# Antibody Fv design against ThiS

A C-terminal glycine is the signature residue of ThiS, the sulfur carrier of thiamine biosynthesis. The site on this Bacillota ThiS includes that glycine-rich tail, the strand leading into it and neighbouring parts of the fold. All structures and outcomes here are model predictions, and none has been checked by experiment.

Target sequence: MIIKINGKTTEIKEPLTIRGLLEEKGIKPGEIVIQYNGDIIDKNRWPEILLKENDELEILRFVGGG

Starting Fv: VH: QVQLQESGPGLVKPSETLSLTCTVSGGSISGIYYFWGWIRQPPGKGLEWIGSINHSGSTYYNPSLKSRVTISVDTSKNQFSLKMNSMTAADTAVYYCARIESLESVLTDSGIIYPIDYWGQGTLVTVSS VL: QSALTQPPSVSGAPGQRVAISCTGSSAINIDEQGVHWYQQLPRTAPKLLIYGNRIRHSGVPDRFSGSQSGTSASLVITGLQPEDEADYFCQSSYDGGIDLVFGTGTKVTVL

Predicted complex (target, then binder):
């Protein structure tokens, strides 16, 4: 299926939850902001949301200033 | 919830030094994910970034203002400050303090982004004889 | 003179859609640095609406949305309401640092 991550078209070869996507991509836990189709999603919902064709994700991480 | 409050004189004479302080409440100025900035807006005009400071005291200045600007932090008082030398009528503006987040895009090699998530209410500084 | 240029004004009737452009000069790469949007109501401080091109800040209505492509970013307001009458600023940063730059500003008028 095809989704957008941070404005870039991304192919996902199998059905994944948001948590599953993070694990597949090796994104480590930390202070992360995720917007799913226009809504900020708390981490408790990441294992509950199954990604669909044309879904849009924005994924940012806090980093040290300086 | 974080709040920022500017304090300082509203009137400064030409050639004198502006001194403003920003008091941060509802959060710590020592957080590593933030810069603390000063932004100004001449009446009826746009916004200009003056400079920023992080929790460890590293400073970053607008090149056009750098020669007359000093920003400092006092973590024990949860405050940061602005000094601007050699004030002129062109420096008349509303001065804002601000919290600047430091964020990076995950899964892409994009640069770090710096949105301002909290602004102070602003203080008008007039430079007049 | 600013590296980020916005139209001086846009207008629309209640319920309509307005769009505000923010165009980067050659001095700034908004594709890499991202664009943030602020609303400034009369006689108030700016407040964050959108950051990272498309992320809506907490408490911002979903009629506000952002996008970015190439050297241009856009803020869209759908279902325009009288309280949306304000100045709107885009903001980004110069490559390699925390040197912030603001757009020239856009006044939104609700007819």
């Amino acid at each position: 299926m095809i989704i957008k991550i941070n404005g870039k078209t991304t192919e996902i070869k199998e059905p994944l939850t948001i948590r599953g996507l993070l694990e597949e991509k090796g994104i480590k836990p930390g202070e992360i902001v995720i917007q799913y189709n226009g809504d900020i999603i708390d981490k408790n919902r990441w294992p509950e949301i199954l990604l669909k064709e044309n879904d849009e994700l924005e994924i940012l991480r806090f980093v040290g200033g300086g | 919830q974080v709040q920022l409050q500017e304090s300082g004189p509203g009137l400064v004479k030409p050639s004198e030094t502006l001194s403003l302080t920003c008091t941060v409440s509802g959060g710590s100025i020592s957080g590593i994910y933030y810069f603390w900035g000063w932004i100004r807006q001449p009446p009826g005009k746009g916004l200009e970034w003056i400079g920023s400071i992080n929790h460890s005291g590293s400073t970053y200045y607008n090149p056009s203002l750098k020669s007359r600007v000093t920003i400092s932090v006092d973590t024990s008082k949860n405050q940061f400050s602005l000094k601007m030398n050699s004030m002129t009528a062109a420096d008349t503006a509303v001065y804002y303090c601000a919290r600047i987040e430091s964020l990076e895009s995950v899964l892409t090699d994009s640069g770090i982004i710096y949105p301002i998530d909290y602004w102070g209410q602003g203080t008008l500084v007039t430079v007049s004889s | 003179q600013s590296a980020l240029t916005q139209p001086p004004s846009v207008s629309g009737a209640p319920g309509q859609r307005v769009a505000i452009s923010c165009t980067g000069s050659s001095a700034i790469n908004i594709d890499e640095q991202g664009v943030h949007w602020y609303q400034q109501l009369p006689r108030t401080a700016p407040k964050l609406l959108i950051y990272g091109n498309r992320i809506r800040h907490s408490g911002v209505p979903d009629r506000f949305s952002g996008s970015q492509s190439g050297t241009s970013a856009s803020l869209v307001i759908t279902g325009l309401q009288p309280e949306d009458e304000a100045d709107y600023f885009c903001q980004s940063s110069y490559d390699g640092g925390i040197d912030l730059v603001f757009g020239t500003g856009t006044k939104v008028t609700v007819l």

Binder residues are marked VH or VL and numbered sequentially along each chain; unmarked residues belong to the target. The baseline is the best design so far, initially the starting Fv.

## Trial 1: VH L107K, VH I113V, VL R56L

VH Leu107 in CDR-H3 rests against Ile5, Lys25 and Ile27, VH Ile113 grazes Leu60, and VL Arg56 hydrogen-bonds to Gln35 and the Gly38 backbone. Predicted binding shows a large loss relative to the baseline.

The variant cannot be placed reliably. Lysine may suit a greasy patch beside Lys25 poorly, but the substitutions are not separated.

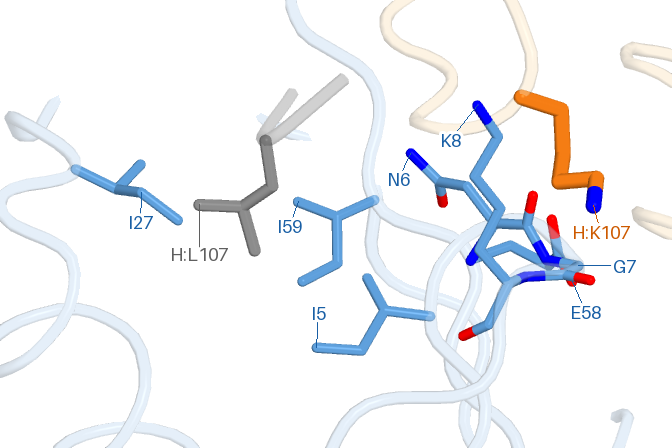
VH L107K laid onto the baseline pose near Ile5 and Ile27, with the old side chain gray, the new one orange and target residues blue. Only one of the repeated predictions is pictured each time, with dashes for its possible hydrogen bonds; some don't hold up in repeat predictions, and the text doesn't count them.

## Trial 2: VH Y33I

VH Tyr33 in CDR-H1 lies against Glu31, Phe62 and Val63. Relative to the baseline, Y33I makes the Fv a poorer predicted binder.

Isoleucine keeps Phe62 and Val63 but misses Glu31. VH Leu103 gains contact with Arg61, while VH Ser102 loses a hydrogen bond to the Val63 backbone. The longer, flat ring probably covers this surface better.

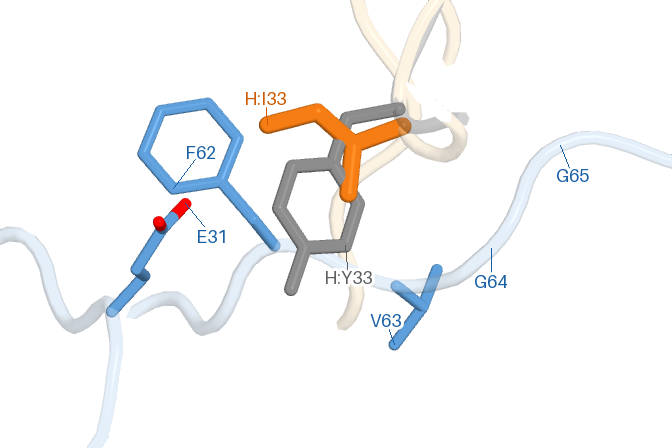
VH Y33I with Glu31, Phe62 and Val63.

## Trial 3: VH Y33W, VH V106S, VH L107D

Alongside VH Tyr33 and VH Leu107, this trial changes VH Val106, which touches Ile27 and Ile59 through Arg61 and hydrogen-bonds through its backbone to Asn6 and Ile59. With these substitutions, engagement will likely be severely impaired.

No dependable pose emerges. Serine and aspartate plausibly remove hydrophobic packing, though the bulkier tryptophan could also contribute.

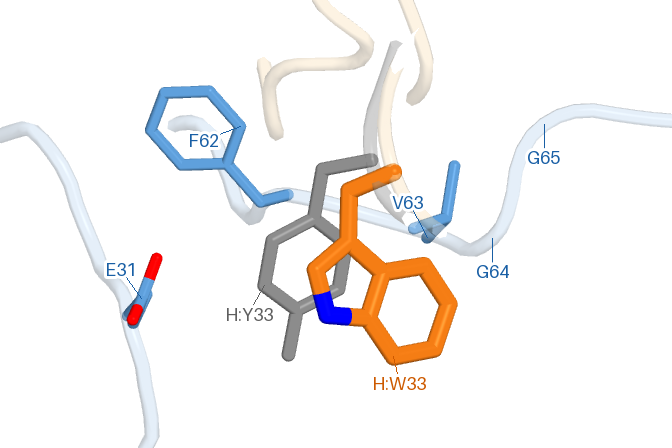
VH Y33W laid onto the baseline pose near Glu31, Phe62 and Val63.

## Trial 4: VH F35W, VH E104L, VL G52E

VH Phe35 covers Gly65 and Gly66, and VL Gly52 skims Glu58. VH Glu104 touches Val63 and holds Arg61 by both a salt bridge and backbone pairing. The complex is expected to form far less readily with these changes.

Its geometry is uncertain. Leucine cannot make the salt bridge, and the new VL glutamate may repel Glu58.

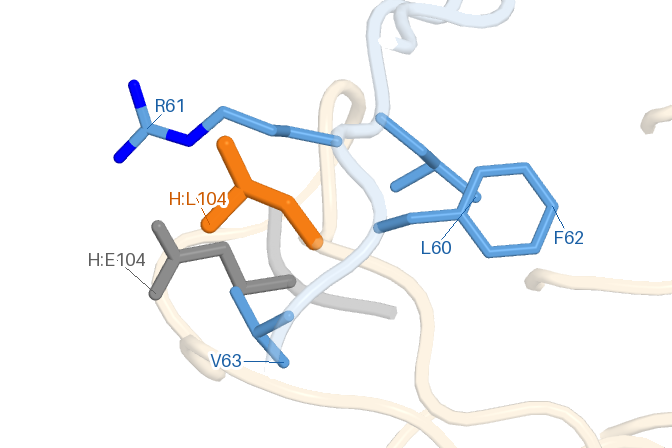
VH E104L laid onto the baseline pose near Arg61 and Val63.

## Trial 5: VH L103M, VH I113L, VL I55V

VH Leu103 contacts Leu60 and Phe62, VH Ile113 grazes Leu60, and VL Ile55 meets Gln35, Glu58 and Leu60. Together, the substitutions are predicted to enhance affinity, and all three enter the baseline.

VH Met103 keeps both partners, and VH Leu113 settles against Leu60. VL Val55 gives up Gln35, and VH Val106 leaves Leu60. These conservative changes may improve the fit around Leu60, though none can be credited alone.

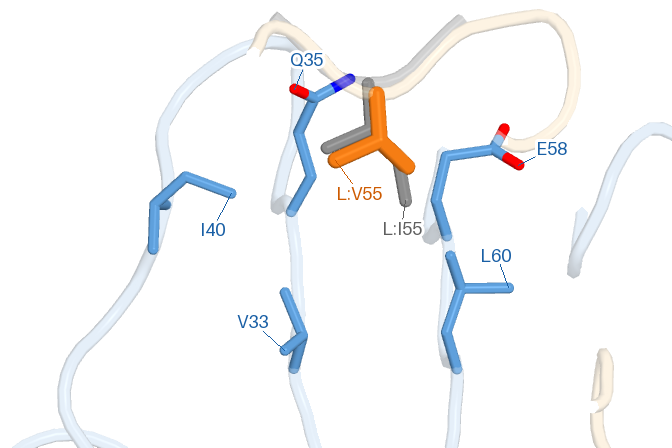
VL I55V with Gln35, Glu58 and Leu60.

## Trial 6: VH Y33G, VH S105L, VL R56N

VH Tyr33 spans Glu31, Phe62 and Val63, VH Ser105 now only brushes Asn6, Ile59 and Leu60, and VL Arg56 bonds to Gln35 and Gly38. For this variant, computed binding falls far below the baseline.

The Fv adopts a different pose. VH Gly33 just reaches Gly26 and Lys28, and the other new residues make no lasting contact. Losing support on both chains may let the binder shift.

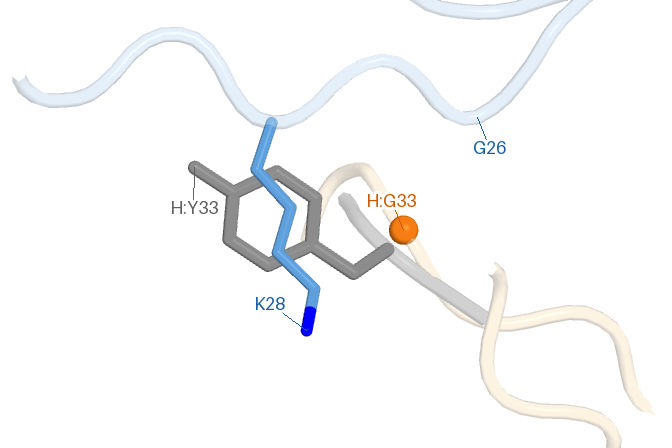
VH Y33G near Gly26 and Lys28, with the old binder laid onto the new pose.

## Trial 7: VH Y33M, VH E101Y, VL Y51F

Besides VH Tyr33, the positions are VH Glu101, against Phe62, and framework residue VL Tyr51, against Leu60. The substitutions make the Fv a poorer binder in the model.

VH Tyr101 and VL Phe51 keep those partners, but VH Met33 misses Val63. VH Ser102 again loses a hydrogen bond to Val63, which hints that the VH Tyr33 ring helps position it.

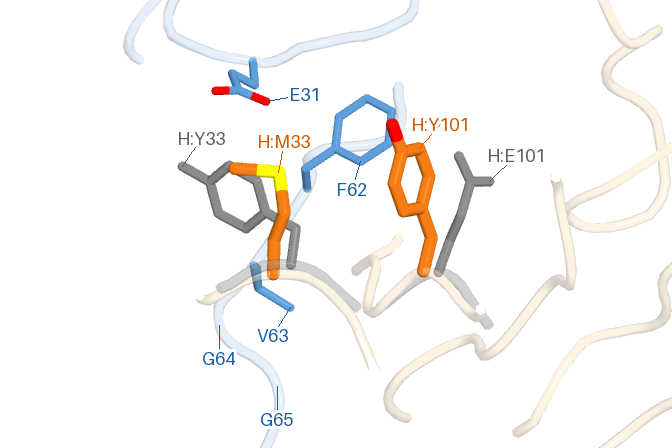
VH Y33M and VH E101Y with Glu31, Phe62 and Val63.

## Trial 8: VH S102F, VH L107K, VL Y51F

VH Ser102 hydrogen-bonds to the Val63 backbone through both its main chain and its hydroxyl. VH Leu107 sits by Ile5, Lys25 and Ile27, and VL Tyr51 by Leu60. If the Fv takes on these changes, engagement will likely be greatly impaired.

No trustworthy arrangement is found. Phenylalanine lacks the hydroxyl and may crowd the tail, while L107K again brings charge to a largely nonpolar patch.

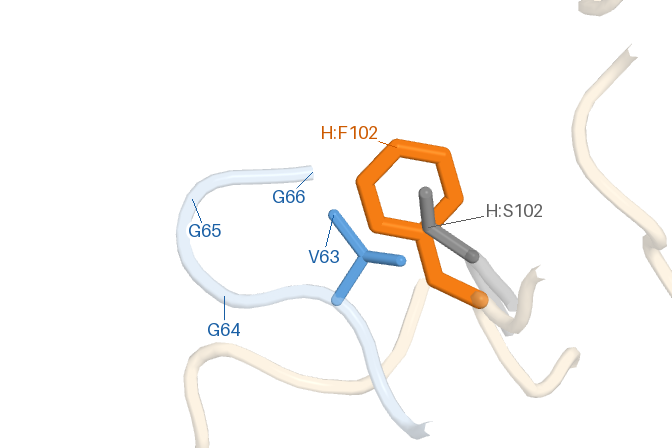
VH S102F with Val63 through Gly66.

## Trial 9: VH Y60L, VH E104L, VH L113F

VH Tyr60 in CDR-H2 lightly touches Gly66, VH Glu104 pairs with Arg61, and VH Leu113 contacts Leu60. The variant's complex is predicted to form much less readily.

The model cannot settle on a pose. As in trial 4, loss of the salt bridge is a possible cause, though crowding by phenylalanine is another.

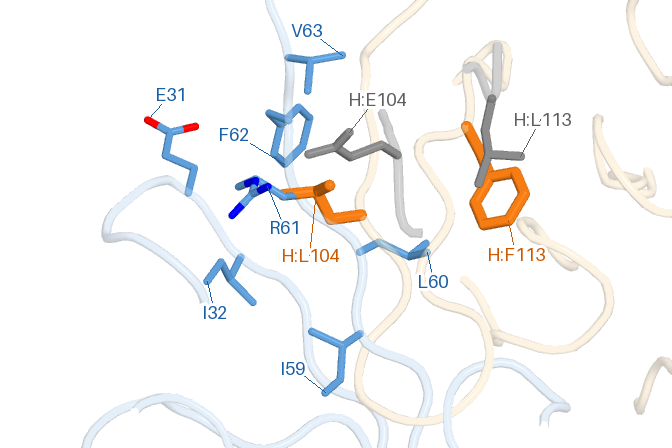
VH E104L and VH L113F laid onto the baseline pose near Leu60, Arg61 and Val63.

## Trial 10: VH Y33F, VH Y60N, VH E104F

VH Tyr33 meets Glu31, Phe62 and Val63, VH Tyr60 skims Gly66, and VH Glu104 holds Arg61. Compared with the baseline, this set is predicted to reduce affinity sharply.

VH Phe33 retains the tyrosine's contacts, and VH Asn60 makes no stable one. VH Phe104 keeps the backbone pairing but loses the salt bridge and Val63. Hydrogen bonds from VH Ser102 to Val63 and VL Arg54 to Asn6 also go, as does VH Leu113's contact with Leu60. The missing charge is a plausible cause.

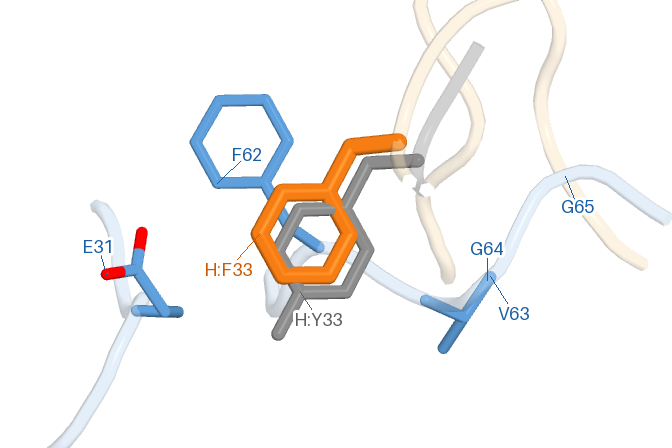
VH Y33F with Glu31, Phe62 and Val63.

## Trial 11: VH S105M

VH Ser105 sits at the edge of Asn6, Ile59 and Leu60. The predicted result for S105M is a large loss of binding relative to the baseline.

No reliable pose is obtained, and the serine's faint contacts do not explain why.

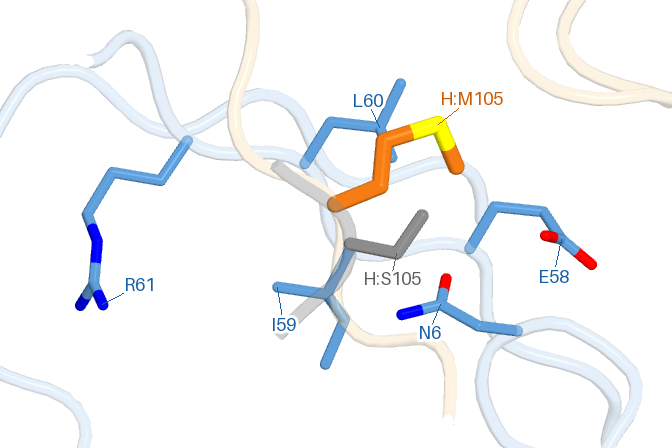
VH S105M laid onto the baseline pose near Asn6, Ile59 and Leu60.

## Trial 12: VH F35Y, VH S105M, VH T108V

VH Phe35 covers Gly65 and Gly66, VH Ser105 brushes Asn6, Ile59 and Leu60, and VH Thr108 currently touches Asn6. These substitutions make the Fv a better predicted binder, and all are carried forward.

VH Tyr35 stays against Gly65 and hydrogen-bonds to the Gly66 backbone. VH Met105 contacts Asn6, and VH Val108 contacts Asn6 and Lys8, while VH Leu113 and VL Val55 leave Leu60. The added hydrogen bond and packing may explain the gain. Since S105M alone scores so differently in trial 11, its effect appears to depend on the accompanying changes.

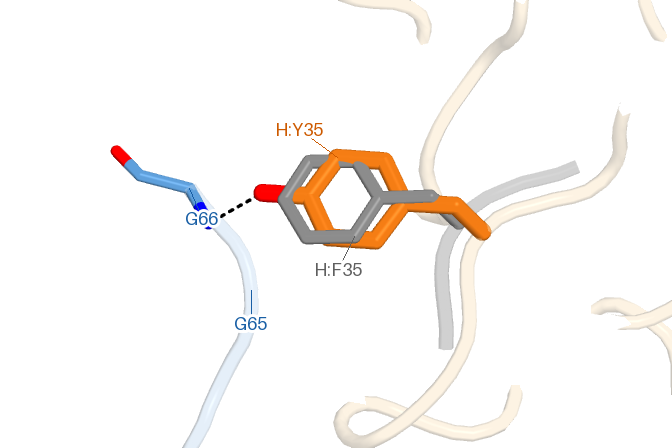
VH F35Y with Gly65 and Gly66.

## Trial 13: VH E104Y

VH Glu104 makes a salt bridge and a backbone hydrogen bond with Arg61 and touches Val63. With E104Y, engagement will likely be severely impaired.

Tyrosine keeps the backbone bond and Val63, but neither the salt bridge nor the packing against Arg61. VH Val106 regains Leu60, while VH Ser102 loses packing with Val63 and VL Arg54 loses its bond to Gln35. This single substitution suggests that the charge matters, consistent with the leucine and phenylalanine variants.

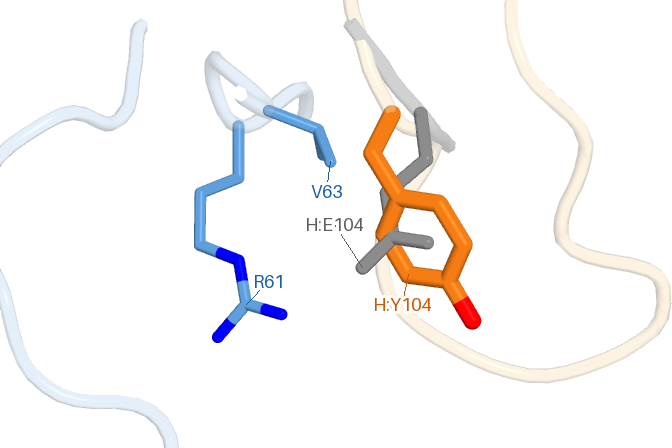
VH E104Y with Arg61 and Val63.

## Trial 14: VH S102D, VH L107E, VL R54I

VH Ser102 bonds to Val63, and VH Leu107 lies against Ile5, Lys25 and Ile27. VL Arg54 in CDR-L2 forms a salt bridge with Glu58 and hydrogen bonds with Asn6 and Gln35. After these substitutions, the complex is expected to form far less readily.

Placement is unreliable. Isoleucine cannot pair with Glu58, and burying either new carboxylate may be costly, even with Lys25 nearby.

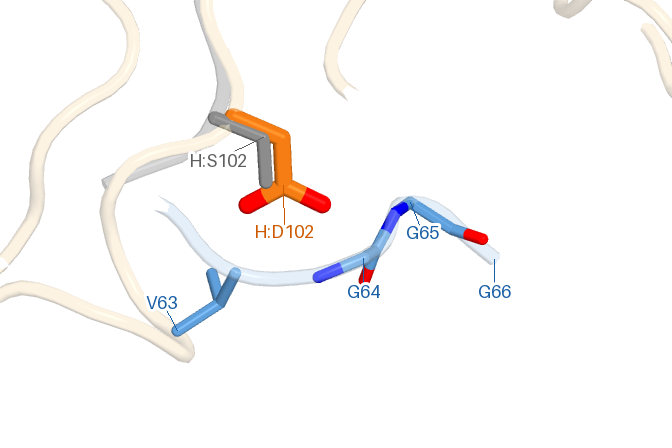
VH S102D laid onto the baseline pose near Val63 through Gly66.

## Trial 15: VL R54H

VL Arg54 links Asn6, Gln35 and Glu58. R54H, compared with the baseline, is predicted to reduce affinity greatly.

Histidine makes no persistent target contact. VH Ser102 also loses a hydrogen bond to Val63, VH Glu104 its packing with Arg61, and VH Val108 its contact with Lys8. Shorter and mostly neutral, histidine probably cannot replace arginine opposite Glu58.

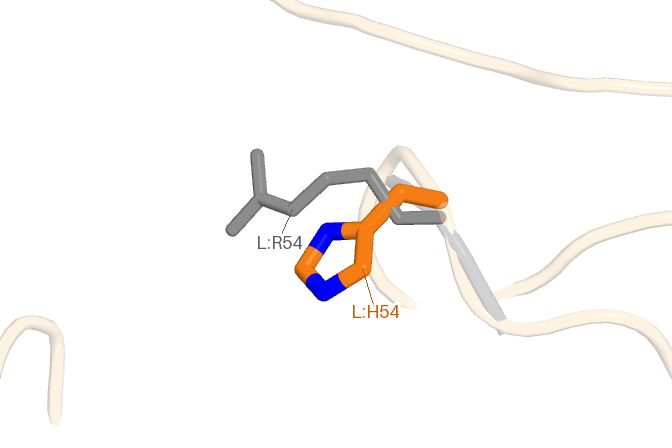
VL R54H with the old binder laid onto the new pose and no target residue close enough to draw.

## Trial 16: VH P115F

VH Pro115 in CDR-H3 has no regular contact with the target. Predicted binding for P115F shows a gain, and the variant becomes the baseline.

Phenylalanine also stays off the target, but VH Met103 now reaches Val33 and Arg61. The VH Ser102 hydroxyl switches from the Val63 backbone to Gly64, and both VH Ser102 and VH Tyr33 stop packing against Val63. The effect is presumably indirect, perhaps because replacing proline lets the loop reseat.

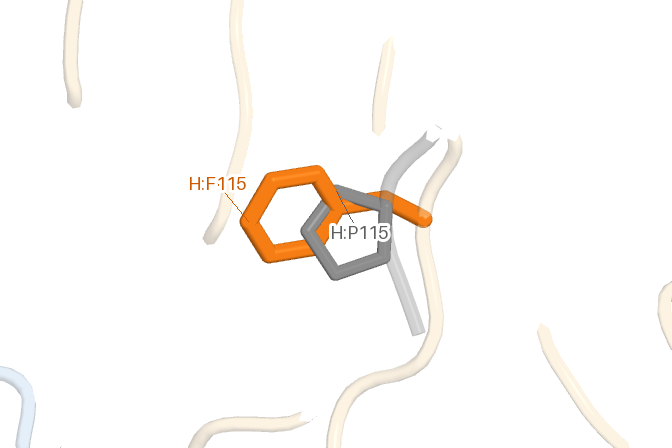
VH P115F, with no target residue close enough to draw.

## Trial 17: VH I32V, VH L107G, VL V55I

VH Ile32 pairs its backbone with Gly65, VH Leu107 contacts Ile5, Lys25 and Ile27, and VL Val55 touches Glu58 and Leu60. These substitutions make the Fv a much poorer predicted binder.

VH Val32 keeps the backbone bond and VL Ile55 regains Gln35, but VH Gly107 has no steady contact. The missing leucine is the likeliest cause, although it is never replaced alone.

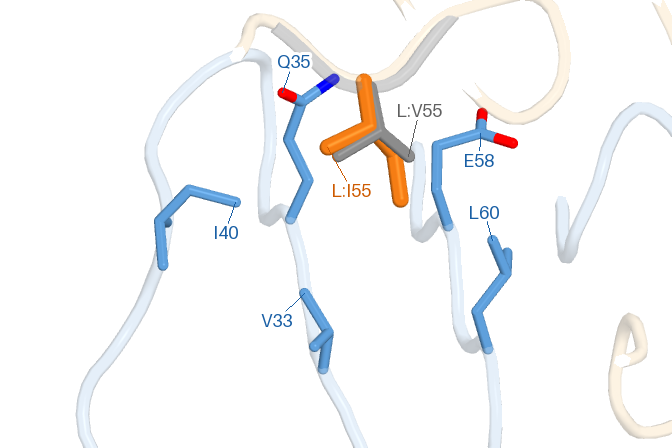
VL V55I with Gln35, Glu58 and Leu60.

## The resulting design

The best design comes from trial 16. It carries VH F35Y, L103M, S105M, T108V, I113L and P115F, plus VL I55V. Its modelled interface is confident, and its predicted binding is far better than that of the starting Fv.

Final Fv: VH: QVQLQESGPGLVKPSETLSLTCTVSGGSISGIYYYWGWIRQPPGKGLEWIGSINHSGSTYYNPSLKSRVTISVDTSKNQFSLKMNSMTAADTAVYYCARIESMEMVLVDSGILYFIDYWGQGTLVTVSS VL: QSALTQPPSVSGAPGQRVAISCTGSSAINIDEQGVHWYQQLPRTAPKLLIYGNRVRHSGVPDRFSGSQSGTSASLVITGLQPEDEADYFCQSSYDGGIDLVFGTGTKVTVL

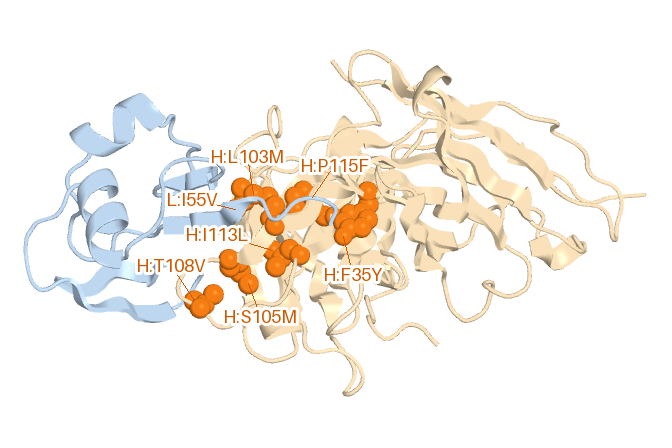
The final complex, with the target pale blue, the binder pale orange and side chains that differ from the start as orange spheres.

## What the predictions favor against ThiS

The predictions favor a CDR-H3 running along the target's last strand and into its tail, with VH Val106, VH Glu104 and VH Ser102 pairing backbones with Ile59, Arg61 and Val63. Two salt bridges have the clearest support from single substitutions: VH Glu104 with Arg61, and VL Arg54 with Glu58.

Nonpolar side chains suit the surrounding surface: VH Met103 over Val33, Leu60 and Phe62, and VH Val106 and VH Leu107 toward Ile27 and its neighbours. At the glycine tail, the target offers mainly backbone, met by VH Ile32, VH Asn54 and the small hydroxyl side chain of VH Ser102, with VH Tyr35 lying against Gly65. Tyrosine is preferred to isoleucine at VH 33, although its contacts fade in the final model.

The models argue against removing either salt bridge. On evidence from combined substitutions only, they also disfavor charge or glycine at VH 107, and bulk or charge at VH 102. Context matters too: VH Met105 is favored only together with VH Tyr35 and VH Val108, and VH Phe115 helps without touching the target.